Designing a minibinder against a DUF3224 protein

The target is a bacterial DUF3224 domain-containing protein: MSQQHVAGPFDVTVTPQGQPEVRDGVTTGRMAIDKRYHGELEGTGVGEMLSAMTTTEGSAGYVAIERVSGTLQGKRGSFVVQHSGTMARGAQALSITVVPDSGTGELAGIAGTMHIRIEERKHFYEFDFILPQA

The starting minibinder is: DDLDDFFSEEEFEGLEMFMDMMKAQLKQLRSLEKEGLLNPKEKKIFRKQVRFFKKAYEKRKKKNR

Modelled complex:
């Protein structure tokens, strides 16, 4: 199996859902994620986020589930990624990985990881993936 | 009020995922504050969080130039 790599820009909107809870100095909430991917990964990302924000400067965390639908290098289908992100006094760690066996259509069997890069106020994805029948 | 002006600035162009998340959550809390739905303890916490966010925002704004 060989790992492949694609990168490109994406747009993202994060929208609160429901009411936040403030308890013992921590605010928790639910958010909707809406992304538009461009380039060799072309399509939409739709997801839900659970977040926590603290009173310590630069400390927060989130988890999310996001369904990506569209085409990847011309192959049509969908897959789900899971996010786990932390910020500890400004230091970020973010993991975005494909949920096992979540691929559909021509993306069945996809596995991989995604990274986000910010450059000149734009969001860019970097997606490393393996397709068994690529 | 200054908070409304700050949160309406379109210069909040998606600097980082965490900044987008923090902005959205703080805007939501601001709405609750304006409707009188935060008790005094919650209001104090909210204002502290805004102070941290503004500081982080200015720091990242300089790095993205």
């Amino acid at each position: 199996m060989s790992q492949q790599h694609v990168a490109g820009p994406f747009d993202v909107t994060v929208t609160p859902q429901g009411q936040p809870e403030v308890r013992d100095g921590v605010t928790t909430g639910r958010m909707a994620i809406d992304k538009r991917y461009h380039g060799e990964l072309e399509g939409t990302g739709v997801g839900e986020m659970l977040s926590a924000m603290t009173t310590t400067e630069g400390s927060a965390g989130y988890v999310a589930i996001e369904r990506v639908s569209g085409t990847l290098q011309g192959k049509r289908g969908s897959f789900v990624v899971q996010h786990s992100g932390t910020m500890a006094r400004g230091a970020q760690a973010l993991s975005i990985t494909v949920v096992p066996d979540s691929g559909t259509g021509e993306l069945a069997g996809i596995a991989g990881t995604m990274h986000i890069r910010i450059e000149e106020r734009k969001h860019f994805y970097e997606f490393d993936f393996i397709l068994p029948q690529a | 009020d200054d908070l409304d002006d700050f949160f309406s600035e379109e210069e909040f162009e998606g600097l980082e995922m965490f900044m987008d998340m923090m902005k959205a959550q703080l805007k939501q809390l601001r709405s609750l504050e304006k409707e009188g739905l935060l008790n005094p303890k919650e209001k104090k916490i909210f204002r502290k969080q805004v102070r941290f966010f503004k500081k982080a925002y200015e720091k990242r704004k300089k790095k993205n130039r």

Every structure and outcome here is a computed prediction, not a laboratory measurement.

In the first round, the binder with p.Gln25Met/p.Gln28Ser/p.Ala56Leu is predicted to roughly match the parent sequence, meaning the best design so far. Positions 25 and 28 lie in helix 2, and 56 in helix 3. Neither design can be placed reliably on the target, and the changes are dropped.

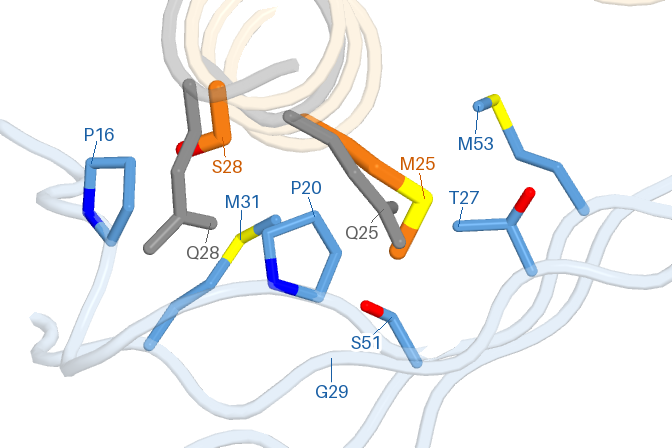
The p.Gln25Met/p.Gln28Ser changes, with old side chains gray, new ones orange, and target residues, including Pro20, Met31 and Met53, blue. In every panel, a dashed line is a polar contact in that particular model; the text goes by what most predictions agree on, which may be fewer bonds.

The binder bearing p.Lys55Phe is expected to engage the target about as tightly as the parent sequence. Swapping a charge for an aromatic ring in helix 3 leaves the binding mode uncertain, so lysine stays.

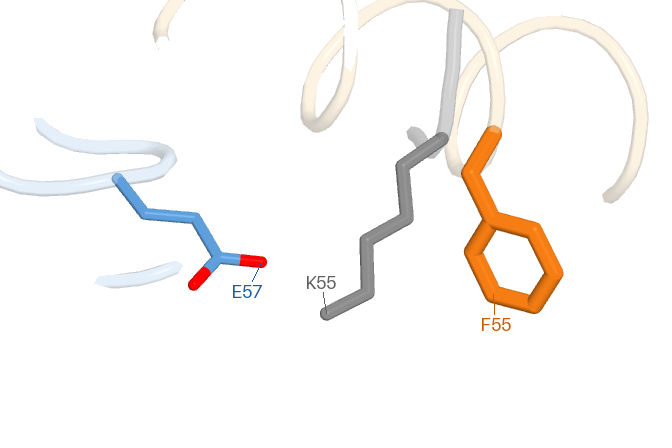
The p.Lys55Phe change beside target Glu57.

Next comes p.Glu16Gln/p.Met21Arg, and its predicted consequence for binding is a loss. The changes remove a negative charge from a loop and add a positive one to helix 2. With no dependable placement, contacts cannot explain the result. Both are discarded.

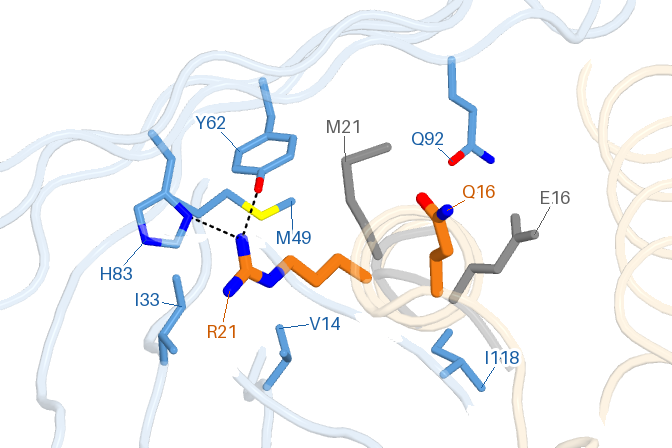
The p.Glu16Gln/p.Met21Arg changes with target Met49, Tyr62 and Gln92.

In predicted binding, the p.Ile45Thr variant is greatly improved. The binder now adopts a defined position, with Thr45 of helix 3 against target Val22, Gly25 and Thr55. Threonine keeps isoleucine's branching but is smaller and more polar, which may fit this spot better. This becomes the parent sequence.

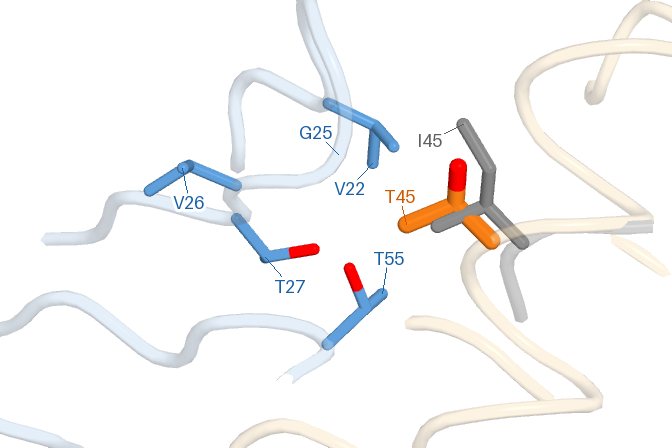
The p.Ile45Thr change with target Val22, Gly25 and Thr55.

If p.Gln25Met/p.Phe52Asn is made, binding is likely to be better. Binder Met25 gives up glutamine's hydrogen bond to target Ser51 and nestles against Met31, Ser51 and Met53, a plausible home for a flexible, nonpolar side chain. In helix 3, Phe52 lay along target Thr55, Thr56 and Glu57, whereas Asn52 hydrogen bonds to the Thr55 backbone and still touches Glu57. Binder Met21, Ala24 and Leu29 also gain contacts, although Gly14 loses a backbone hydrogen bond. Either change could be responsible, and both carry forward.

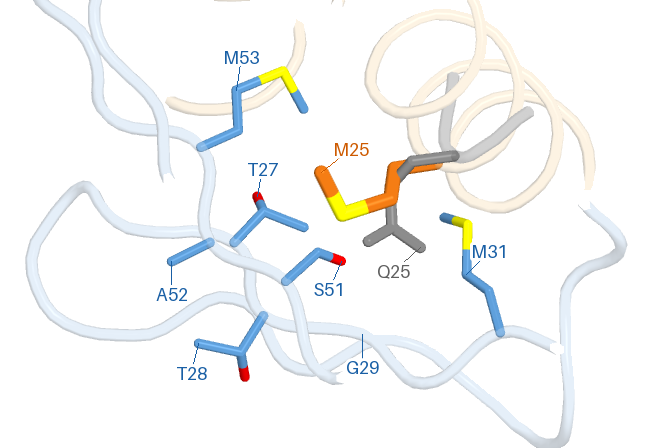
The p.Gln25Met change with target Met31, Ser51 and Met53.

The binder with p.Glu42Gln is modelled as about equal to the parent sequence. This helix 3 residue rests on target Val22 either way. Glutamine adds a hydrogen bond to that valine's backbone without evident benefit, and is not kept.

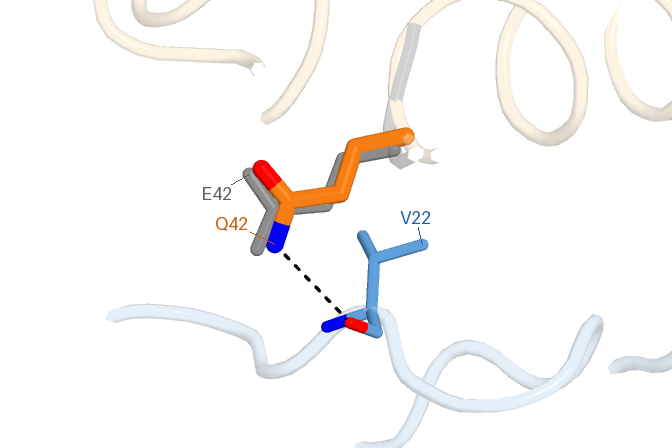
The p.Glu42Gln change beside target Val22.

The binder bearing p.Leu15Phe/p.Leu29Asn/p.Ala56Gln is predicted to hold the target far less tightly than the parent sequence, and its placement becomes uncertain. Binder Leu15, in the loop, and Ala56 only grazed the target, while Leu29 in helix 2 sat against target Pro20, Val22 and Thr27. Making that contact polar is a plausible cause, though not an isolated one. All three are dropped.

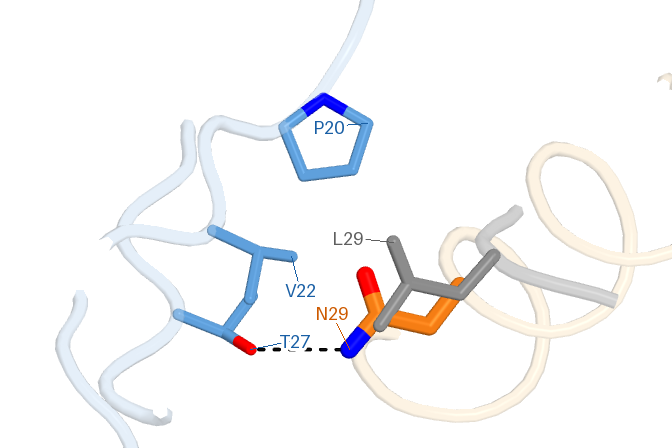
The p.Leu29Asn change with target Pro20, Val22 and Thr27.

For p.Gln28Ala/p.Arg60Trp, the computed effect on binding is negligible. Binder Ala28 still meets target Pro16 and Pro20 but lacks glutamine's hydrogen bond to the Gly18 backbone. In helix 3, Trp60 leans on target Arg121, whereas arginine brushed Met87 and Gln92. The effects may be small or may cancel, and the parent sequence stands.

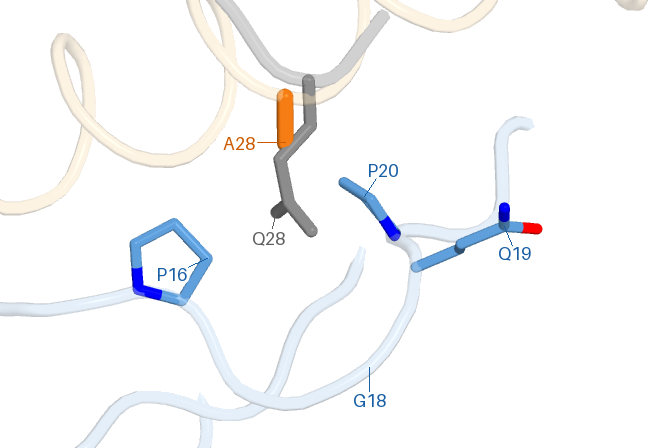
The p.Gln28Ala change with target Pro16, Gly18 and Pro20.

In modelled binding, the p.Phe18Tyr variant is essentially unchanged. Either ring, projecting from helix 2, lies against target Tyr62, Gly85, Thr86, Met87 and Gln92. Tyrosine adds hydrogen bonds to the target backbone at Thr86 and Ala93 but leaves Ala60 and Gly61. Those bonds may only repay the cost of taking the hydroxyl out of water. Phenylalanine stays.

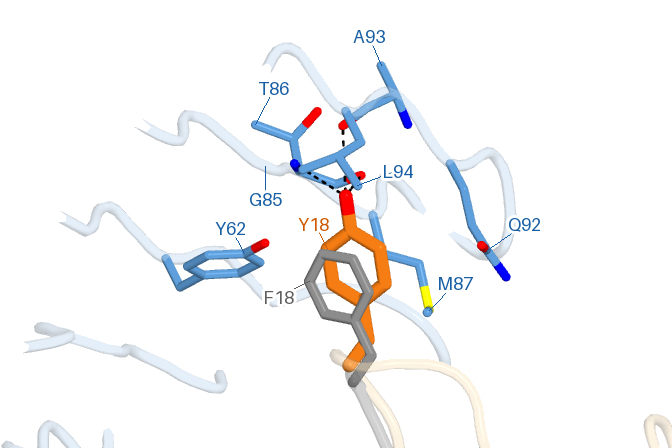
The p.Phe18Tyr change with target Tyr62, Thr86 and Ala93.

With p.Gln49Glu/p.Lys55Gln/p.Lys59Leu, all in helix 3, binding is expected to be poorer. Binder Glu49 keeps a hydrogen bond to target Thr27 but loses those to the Met53 and Thr54 backbone, probably because a carboxylate cannot donate them as an amide can. Binder Gln55 still touches target Glu57, but Leu59 forfeits lysine's salt bridge to it. Either loss could matter, and the set is discarded.

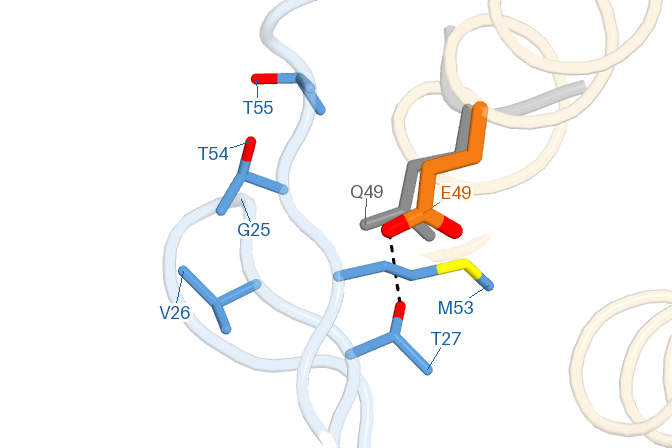
The p.Gln49Glu change with target Thr27, Met53 and Thr54.

The binder with p.Ala24Met/p.Met25His/p.Leu32Asn/p.Thr45Asn is predicted to fall far short of the parent sequence, and no longer docks convincingly. In helix 2, Ala24 and Met25 had shared target Met31, and Leu32 touched target Pro20. Added bulk or polarity may spoil that packing, or asparagine may fit poorly where binder Thr45 met target Val22. The causes cannot be separated, and nothing is kept.

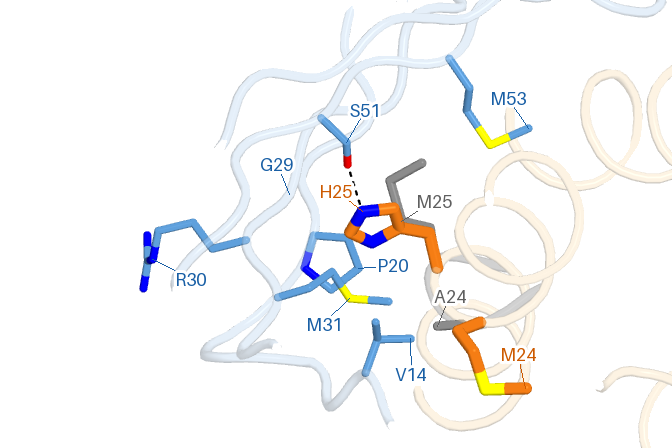
The p.Ala24Met/p.Met25His changes with target Val14, Met31 and Met53.

The binder bearing p.Lys55Arg is computed to engage the target about as tightly as the parent sequence. Arginine keeps the contact with target Glu57 and adds a salt bridge, perhaps of little value because binder Lys59 already supplies one. Lysine remains.

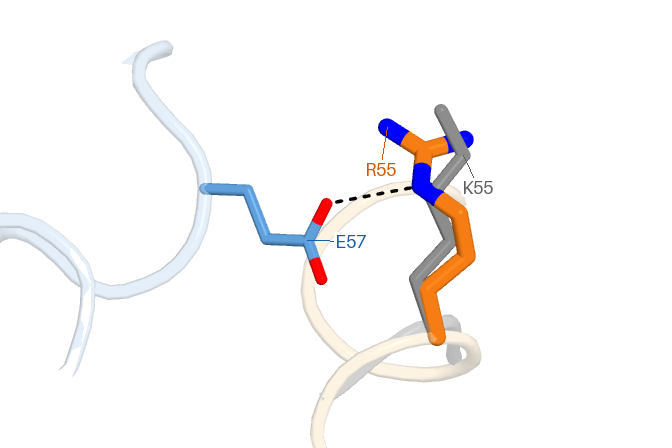
The p.Lys55Arg change beside target Glu57.

The next round brings p.Met25Phe/p.Leu29Phe/p.Leu32Ile, and the predicted result is a large loss of binding, with no reliable placement. The original side chains covered a target patch including Pro20, Val22, Met31 and Met53. All the replacements are hydrophobic, so shape probably matters too: rigid rings may crowd this face of helix 2. The set is dropped.

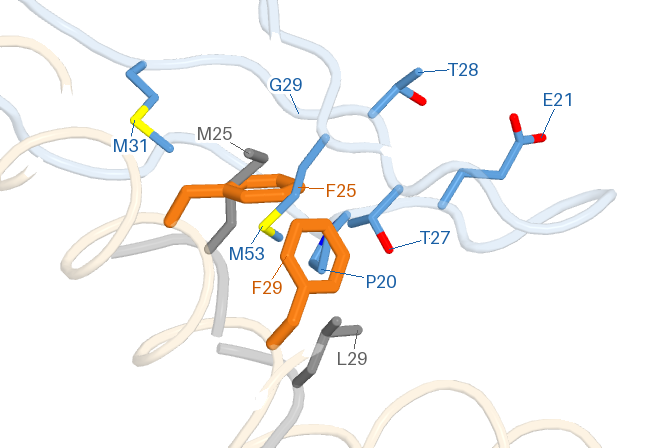
The p.Met25Phe/p.Leu29Phe changes, overlaid on the parent sequence's pose, with target Pro20, Thr27, Met31 and Met53.

In predicted binding, the p.Gly14Thr/p.Glu16Asp/p.Ala56Leu variant is improved. In the binder's loop, Thr14 rests against target Arg121, which glycine hardly reached, and Asp16 preserves the hydrogen bond to target Gln92. Binder Leu56 reaches target Gly58 and Met87, whereas alanine only skimmed Glu57. The larger side chains may fill gaps, though none can be credited alone. All three carry forward.

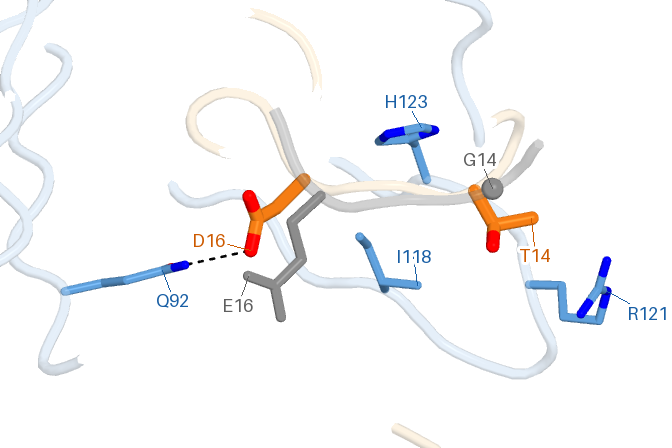
The p.Gly14Thr/p.Glu16Asp changes with target Gln92 and Arg121.

If p.Thr45Ile/p.Asn52Phe is made, restoring two starting residues, binding is expected to be far poorer. Binder Ile45 touches target Thr55 instead of Val22 and Gly25. Binder Phe52 meets target Glu57, Gly58 and Gly90 but loses the hydrogen bond to the Thr55 backbone. Binder Leu29 also parts from target Pro20 and Val22, suggesting that the bulkier pair disturbs neighboring packing. Threonine and asparagine stay.

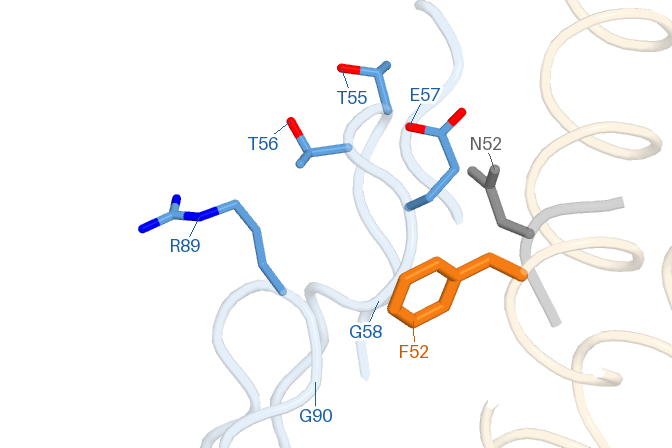
The p.Asn52Phe change with target Thr55, Glu57 and Gly90.

The binder with p.Asp5Lys is predicted to be on a par with the parent sequence. Neither side chain at this helix 1 position makes lasting contact with the target, which probably explains the indifference to charge. The change is not kept.

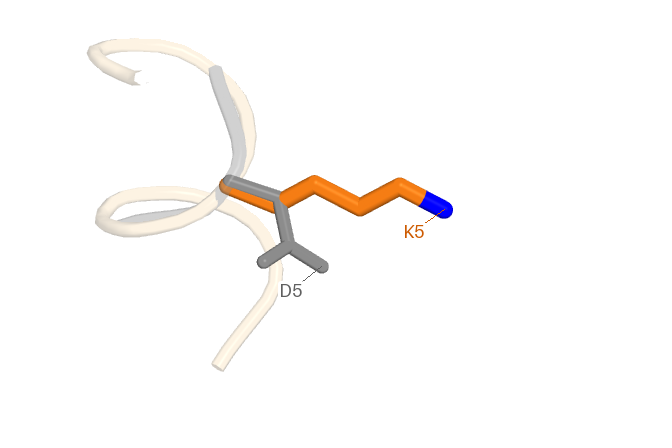
The p.Asp5Lys change, with no target residue near enough to draw.

The binder bearing p.Ser8Ala/p.Asp20Lys/p.Met21Phe/p.Arg60Trp is predicted to engage the target more tightly than the parent sequence. In helix 2, Phe21 retains methionine's contacts with target Met49, Ser51, Gly61 and Tyr62 and adds Met31 and Ala60, while Lys20 settles against target Val14, which aspartate only brushed. Binder Ala8, in helix 1, and Trp60 make no persistent contact, and arginine's hydrogen bond to the target Gly90 backbone is gone. Fuller packing by the ring is a plausible explanation, but it is not tested alone. All four are kept.

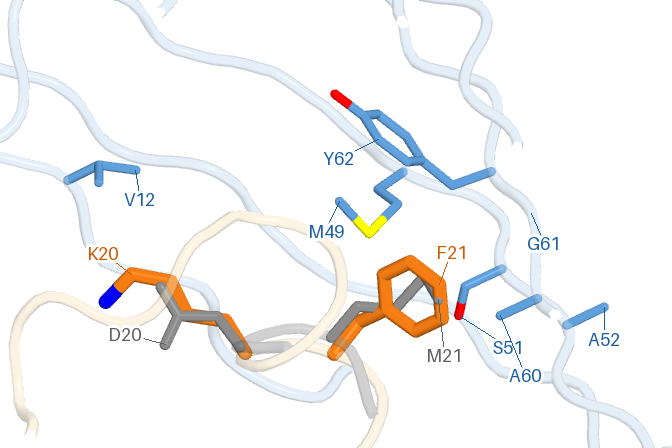
The p.Asp20Lys/p.Met21Phe changes with target Met49, Ala60 and Tyr62.

That gives the best design overall, p.Ser8Ala/p.Gly14Thr/p.Glu16Asp/p.Asp20Lys/p.Met21Phe/p.Gln25Met/p.Ile45Thr/p.Phe52Asn/p.Ala56Leu/p.Arg60Trp. It has a confidently modelled interface and is predicted to bind far better than the start.

Its sequence is: DDLDDFFAEEEFETLDMFMKFMKAMLKQLRSLEKEGLLNPKEKKTFRKQVRNFKKLYEKWKKKNR

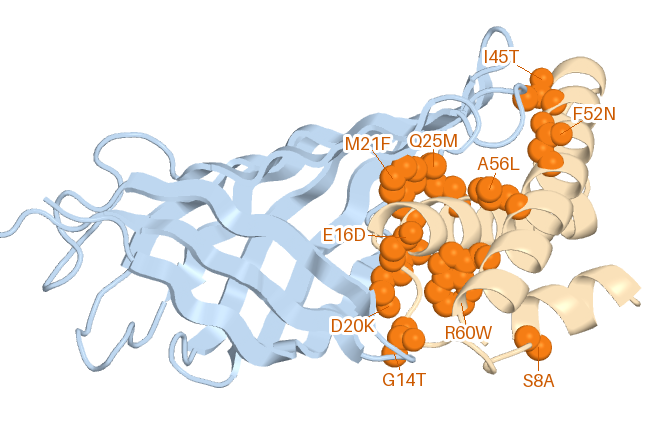
The final complex, with the target pale blue, the binder pale orange, and side chains that differ from the start as orange spheres.

Against this target, the predictions favor a well-fitted hydrophobic face on helix 2. Binder position 18 takes phenylalanine or tyrosine beside target Tyr62 and Met87. Binder Phe21, Met22 and Met25 cover the methionine-rich strands, while Ala24 and Leu29 meet target Pro16 and Pro20, respectively. Combinations that make positions 25, 29 or 32 polar, or put rings at both 25 and 29, fare much worse.

On helix 3, the best-supported preference is threonine over isoleucine at 45, next to target Val22 and Gly25. Grouped changes also point to amides at binder positions 49 and 52 for hydrogen bonds to the target backbone, leucine at 56 against target Met87, and lysine at 59 opposite target Glu57. In the favored loop, binder Thr14 and Asp16 meet target Arg121 and Gln92. The predictions argue against pairing bulky hydrophobic residues at 45 and 52 and, more tentatively, against an acid at 49. Extra hydrogen bonds or a salt bridge at 18, 42 or 55 bring no clear predicted gain.